The target, a bacterial inorganic pyrophosphatase: MVDFNEAFGPGDVDGGLINVVIEIGKGSTLKIEWDRENKVMKLDRVEPQVFTKPTSYGFIPQTLDEDGDELDVLVLTEEPLPTGLVMEGRVVGIMKFIDDGEVDDKVVVVPSDDRNTGDGITSLDDVNPQLIKQIEFHFNNYKALKKPGSTKVDHWGDAAEAIEVIHECIERWNTK

The starting design, a 64-residue minibinder: HRRRSSRLSEAQRAHMRFILAEVLRRLEEVERNGDDGESEAERARRRARLERIAARLRAELNSN

Structure prediction before any mutation:
């Protein structure tokens, strides 16, 4: 498998466009993670069936978050996206997330050209509020069978806040 | 093979205008000193980044 951090940069971040490498498809219980050392998608664990991923999930190449991994992304599509897919996402917001006391924010995007549903979404205010509630419930609770209370969605931010966070992670990547 | 037009679509322009408005609002918040524990150097870096983003978006929107 190609080294995604060599093959792709973060994208046209100031224009609100980012590259996303998909790790986990919507509806999956497979916690698949990019293994930077071995350059493969690796199964970390199988989640309980009640905790299917509410969106497709991935990362932005050439970013470094405070937890030592690439900055994470939630991709809003009707159809699950396959593991290893590289796509261009259009930034619509951010989920400010805490995992075991550490910042683990998730940028929210739609595909840059999504004639099904994404083109109608400019901000999180355009997203079905029931979907936002389900995403928040998932991330607040997906570790609860093992470690109750270890995760928290702090708030949802706009695209400008997301772009600031992306830049912080790019700067951290470039100075590591 | 994907070809990208040099002209922005109306959807892309609308999104860039929306982002610009959000960035300008964030600049006003930064000027009002809205973040606990933030040093003056950290605030200055955030301001400079937001100003660069706004300038880039204005340039893109004016080139079409």
């Amino acid at each position: 498998m190609v080294d995604f951090n060599e093959a792709f940069g973060p994208g046209d971040v100031d224009g609100g466009l980012i590259n996303v490498v998909i790790e986990i498809g919507k509806g999956s219980t497979l916690k698949i993670e990019w293994d930077r050392e071995n350059k493969v998608m690796k199964l970390d664990r199988v989640e309980p069936q009640v905790f299917t991923k509410p969106t497709s999930y991935g990362f932005i190449p050439q970013t470094l978050d405070e937890d030592g991994d690439e900055l994470d992304v939630l991709v809003l599509t009707e159809e699950p996206l396959p593991t290893g897919l590289v796509m261009e996402g259009r930034v619509v917001g951010i989920m400010k997330f805490i995992d075991d006391g550490e910042v683990d924010d998730k940028v929210v995007v739609v595909p840059s050209d999504d004639r099904n549903t994404g083109d109608g979404i400019t901000s999180l205010d355009d997203v079905n509020p029931q979907l936002i509630k389900q995403i928040e419930f998932h991330f607040n609770n997906y570790k609860a069978l093992k470690k109750p209370g270890s995760t928290k969605v702090d708030h949802w931010g706009d695209a400008a806040e997301a772009i600031e966070v992306i830049h912080e992670c790019i700067e951290r990547w470039n100075t590591k | 093979h994907r070809r990208r037009s040099s002209r922005l679509s109306e959807a892309q322009r609308a999104h860039m205008r929306f982002i610009l408005a959000e960035v300008l609002r964030r600049l006003e918040e930064v000027e009002r000193n809205g973040d606990d524990g933030e040093s003056e150097a950290e605030r200055a870096r955030r301001r400079a980044r937001l100003e660069r983003i706004a300038a880039r978006l204005r340039a893109e929107l004016n080139s079409n």

The site is rich in acidic residues. The binder's first helix runs past target R90, V91, T122 and S123 to the stretch from D158 to E164. Its second helix presents arginines to target D12, D14, E164 and E171. All structures and changes in binding described here are predicted, not measured. Each variant is built on, and compared with, the working design, the best binder so far.

## Variant 1

What happens with R to N at position 25, R to I at 26, R to F at 52 and L to K at 57?

Result: The variant is predicted to weaken binding, and it cannot be placed reliably on the target. Binder R26 in the first helix normally pairs with target E161 and E164, and R52 in the second with target D14. Hydrophobic replacements cannot form these salt bridges, which may contribute.

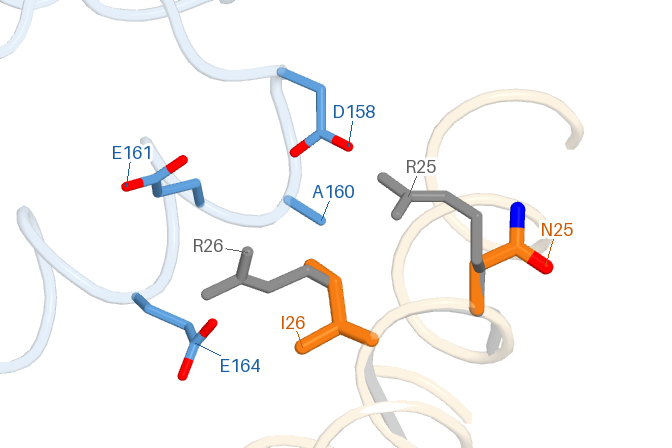
R to I at 26 and R to N at 25, overlaid on the earlier pose near target D158, E161 and E164, with old side chains gray, new ones orange and target residues blue. Only one of the repeated predictions is pictured each time, with dashes for its possible hydrogen bonds; the text goes by what most predictions agree on, which may be fewer bonds.

## Variant 2

How does the binder respond to E to D at position 22, R to G at 26 and L to Q at 57?

Result: It is far inferior by the score, with an uncertain pose. Binder E22 hydrogen-bonds to the backbone of target A159, which a shorter aspartate may not reach. Glycine removes the salt bridges at 26 and could also loosen the first helix.

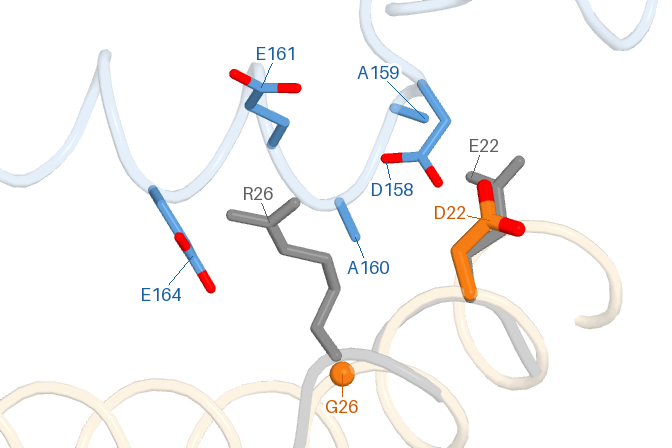
E to D at 22 and R to G at 26, beside target D158 through E161 and E164.

## Variant 3

What about two rings, R to H at position 26 and I to Y at 53?

Result: The pair is predicted to impair binding. Binder I53, in the second helix, rests against target D14 and H167, where tyrosine might be too bulky. Without a dependable pose, its effect cannot be separated from that of histidine.

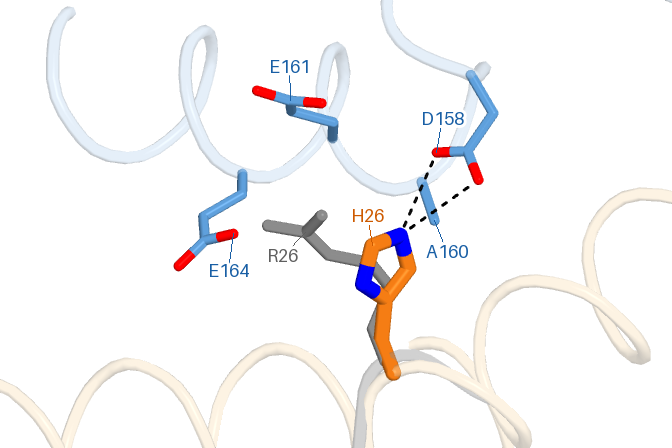
R to H at 26, with target D158, A160, E161 and E164.

## Variant 4

What follows from R to Y at position 4, E to W at 22, I to N at 53 and R to H at 56?

Result: These changes are predicted to weaken binding greatly, so the starting design remains the working design. No clear pose emerges. Tryptophan may crowd target D158 and A159, while histidine is unlikely to keep the salt bridge from binder R56 to target D12.

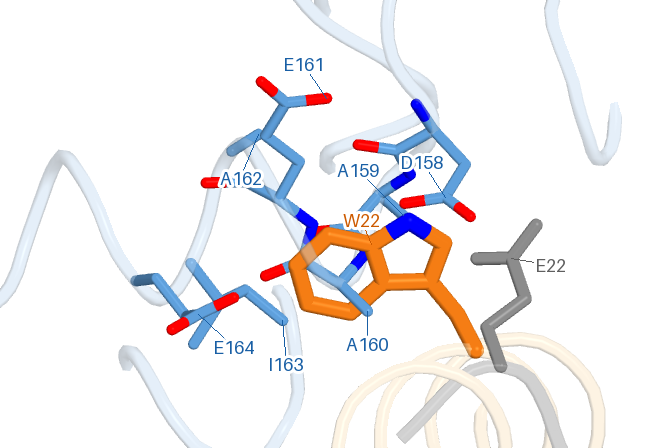
E to W at 22, overlaid on the earlier pose beside target D158 through E164.

## Variant 5

Where do A to R at position 14, H to Y at 15 and D to R at 35 lead?

Result: The variant is far superior by the score, and all three changes enter the working design. Binder Y15, in the first helix, keeps histidine's contact with target R90 and its hydrogen bond to the V91 backbone, and adds one to the backbone of target G16. In the loop between the helices, R35 forms salt bridges with target E164 and E168, acids that would tend to repel the old aspartate.

Binder R14 finds no lasting partner, and I19 eases away from target I163. Positions 15 and 35 are the likely contributors, though neither is tested alone.

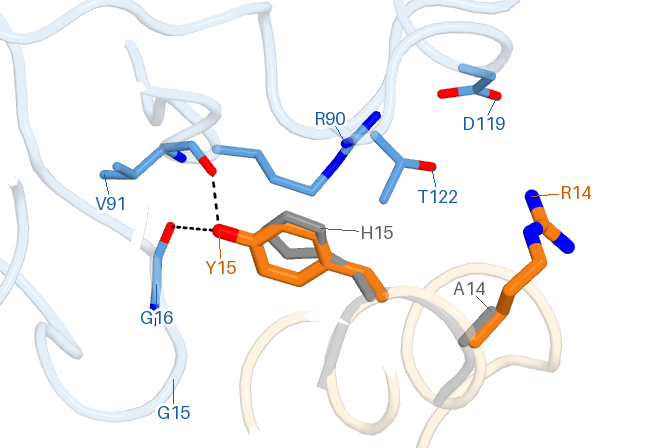
H to Y at 15 and A to R at 14, near target G16, R90, V91 and D119.

## Variant 6

How do R to K at position 4 and I to F at 53 affect the complex?

Result: They are predicted to impair binding severely, leaving the placement unresolved. Binder R4, in the opening loop, pairs with target E88, and I53 lies against target D14. Lysine preserves the charge, so suspicion falls more on the ring at 53, as in variant 3.

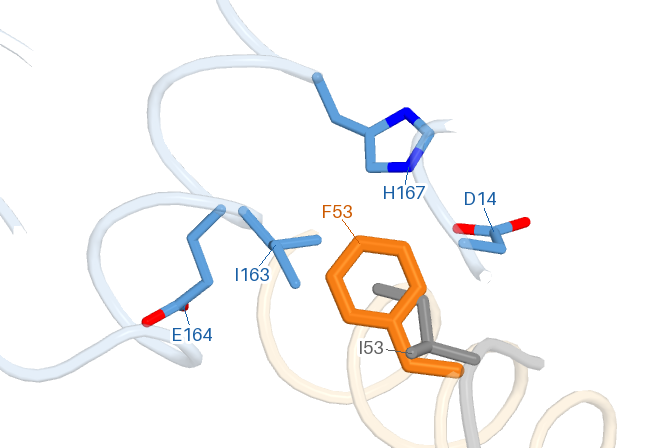
I to F at 53, among target D14, I163, E164 and H167.

## Variant 7

What comes of R to M at position 14, V to T at 23, R to Y at 26 and L to E at 57?

Result: By the score this is far inferior, and its pose is unreliable. Tyrosine gives up the salt bridges of binder R26. Glutamate at 57 brings negative charge to where leucine grazes target D14 and G15, so repulsion is plausible.

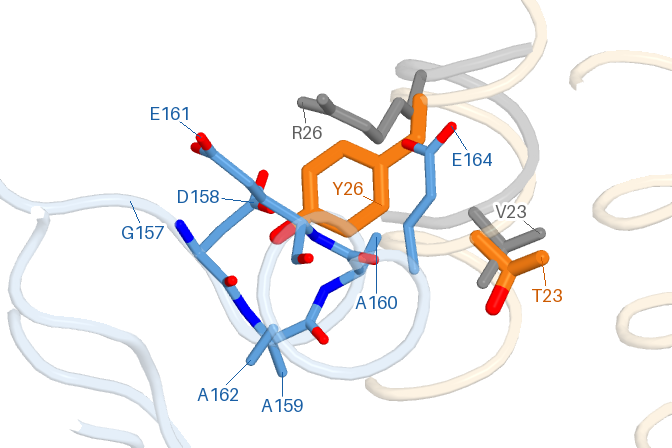
R to Y at 26 and V to T at 23, overlaid on the earlier pose near target A160, E161 and E164.

## Variant 8

What is the effect of I to L at position 19 with E to Q at 22?

Result: The pair is predicted to strengthen binding, and both are carried forward. Binder L19 settles against target A159 and I163, which isoleucine only brushes. Q22 keeps the hydrogen bond to the target A159 backbone while removing a negative charge beside target D158. Closer hydrophobic fit and less repulsion may both help.

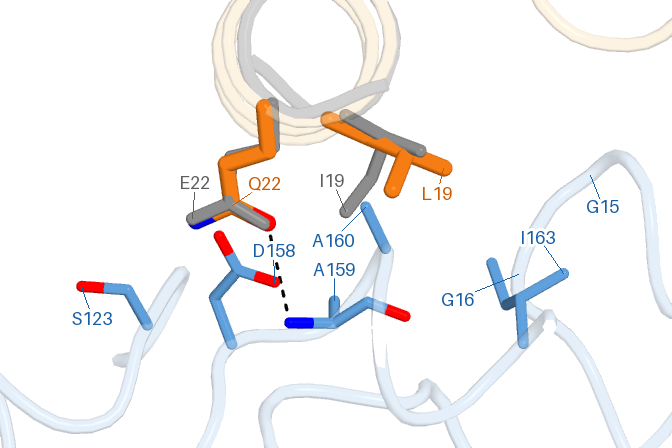
E to Q at 22 and I to L at 19, with target D158, A159 and I163.

## Variant 9

How does the design fare with Y to E at position 15, R to K at 26, R to V at 49 and L to Y at 50?

Result: The combination is predicted to weaken binding sharply and yields no trustworthy pose. Glutamate removes the ring lying against target G16, R90, V91 and T122. In the second helix, valine cannot bridge to target E171, and tyrosine adds bulk beside target E164. Any of these could matter.

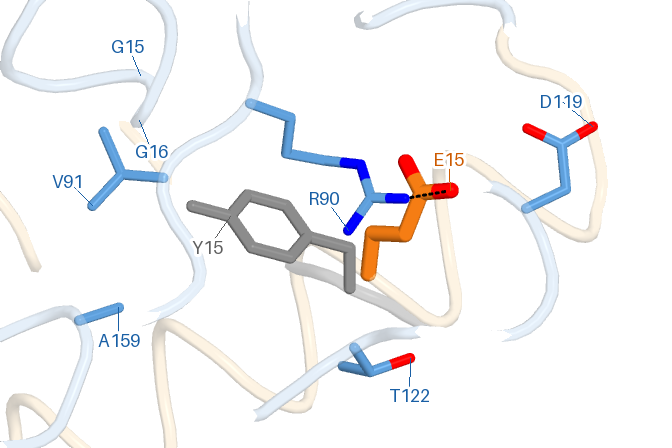
Y to E at 15, near target G16, R90, V91 and T122.

## Variant 10

And with A to G at position 11, R to L at 26, R to P at 46 and R to H at 52?

Result: The variant is far inferior by the score, and its position on the target is unclear. It loses the arginines at 26 and 46 that pair with target E164, and the one at 52 that pairs with target D14. Glycine and proline may also destabilize their helices.

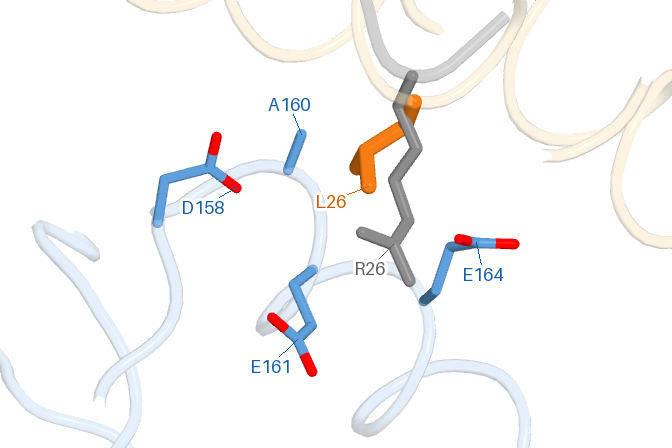
R to L at 26, overlaid on the earlier pose beside target A160, E161 and E164.

## Variant 11

What do R to F at position 4 and I to R at 53 bring?

Result: They are predicted to impair binding greatly, with no settled pose to inspect. Binder R4 only skims target L17, while I53 sits against target D14. Arginine might seem suited to that acid, but its long side chain may not fit here.

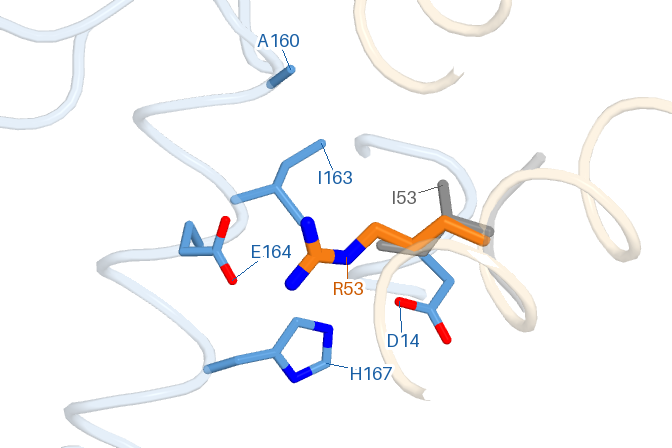
I to R at 53, among target D14, I163, E164 and H167.

## Variant 12

What happens with R to K at position 14, F to H at 18, Q to H at 22 and I to N at 53?

Result: This variant is inferior by the score. Binder H18 meets target T122 as well as S123, and N53 still touches target D14. H22 trades the hydrogen bond with the target A159 backbone for one with D158. That trade, or the loss of hydrophobic surface at 18 and 53, may be the cost.

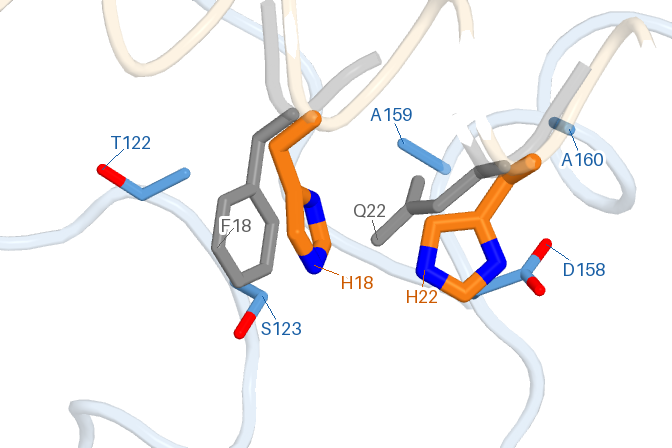
Q to H at 22 and F to H at 18, with target T122, S123, D158 and A159.

## Variant 13

What about H to Y at position 1, R to L at 14, L to S at 19 and R to T at 56?

Result: Together they are predicted to weaken binding by a wide margin. Small, polar S19 gives up leucine's packing against target A159 and I163. T56 touches target D14 but loses the salt bridge to D12. These losses seem to outweigh a new contact between binder I53 and target I163.

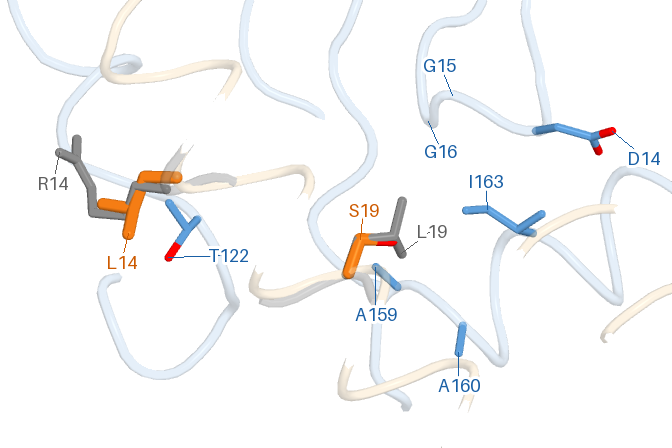
L to S at 19 and R to L at 14, near target T122, A159 and I163.

## Variant 14

Where do H to Q at position 1, R to Y at 4 and R to Y at 56 lead?

Result: Predicted binding is essentially unchanged, and the working design stays. Binder Q1 and Y4 make no lasting contact. Y56 replaces the salt bridge to target D12 with a hydrogen bond and lies against D12, D14 and G15, perhaps an even exchange.

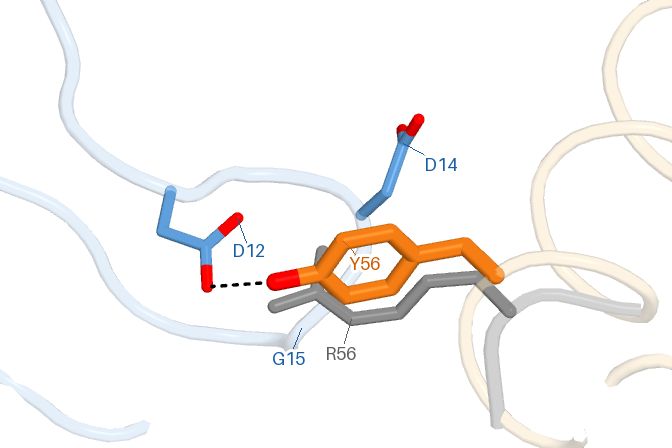
R to Y at 56, beside target D12, D14 and G15.

## Variant 15

What if H to Q at position 1 and R to Y at 4 come with M to L at 16 and R to H at 26?

Result: The set is predicted to improve binding, and all four join the working design. Binder H26 gives up arginine's salt bridge to target E164, stays against A160 and E161, and hydrogen-bonds to D158. Binder L16 lightly touches target G15.

The opening loop also engages. Y4 hydrogen-bonds to the target G15 backbone and leans on L17, while unchanged binder R3 gains contacts with target D12 and L17. Since H26 also appears in variant 3, and Y4 in variants 4 and 14, the accompanying changes seem to matter, and no single one earns the credit.

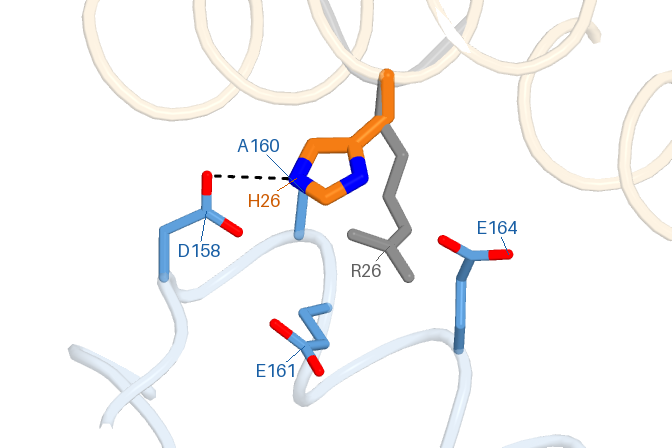
R to H at 26, with target D158, A160, E161 and E164.

## Variant 16

What follows from R to V at position 2, R to E at 25, R to V at 46 and L to H at 57?

Result: The variant is far inferior by the score and cannot be positioned with confidence. Binder R25 pairs with target D158, so reversing its charge probably turns attraction into repulsion. Valine at 46 removes a salt bridge to target E164. The slight contacts at 2 and 57 explain little.

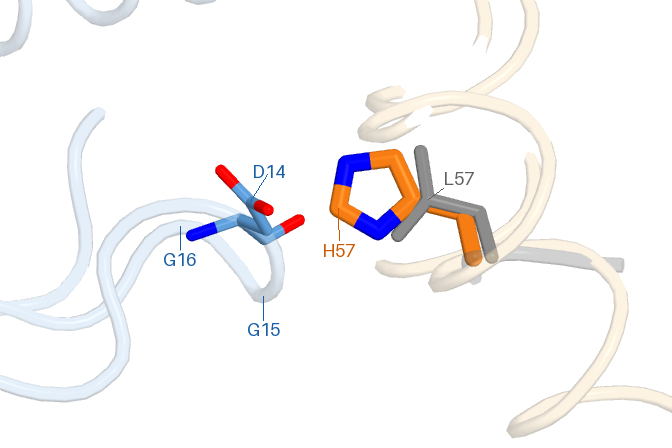
L to H at 57, overlaid on the earlier pose near target D14, G15 and G16.

## What the target wants

The best design is variant 15, which includes the changes of variants 5 and 8 and is far superior to the start by the score: QRRYSSRLSEAQRRYLRFLLAQVLRHLEEVERNGRDGESEAERARRRARLERIAARLRAELNSN

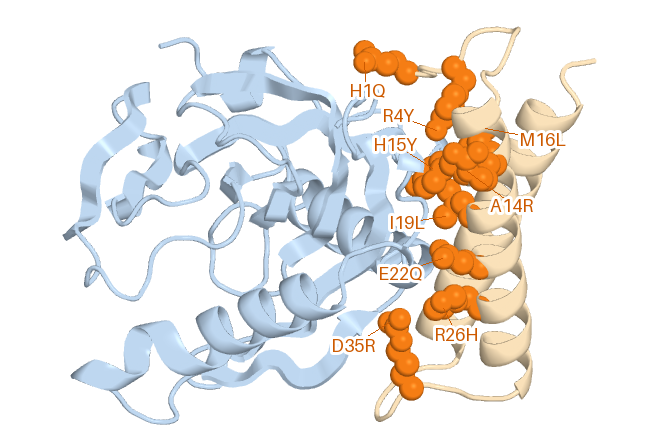
The final complex, with the target pale blue, the binder pale orange and side chains that differ from the start as orange spheres.

The predictions favor a first helix that combines packing with hydrogen bonds to the target's backbone: tyrosine at 15 for target G16 and V91, leucine at 19 against A159 and I163, and neutral glutamine at 22 for A159 and A160. Binder F18 covers target T122 and S123. In this setting, histidine at 26 suits target D158, and binder R3 and Y4 extend the interface to target D12, G15, L17 and E88.

They also favor arginines facing the acids: binder R25 for target D158, R35 for E164 and E168, R46 for E164, R45 and R49 for E171, R52 for D14, and R56 for D12, where tyrosine appears tolerable too. Isoleucine is the safest choice at 53, since every variant replacing it is inferior by the score.

Because all changes come in groups, these preferences are inferences. The predictions argue against adding acids near this acidic surface, removing several salt bridges at once, placing a small polar residue at 19, and putting glycine or proline into the helices.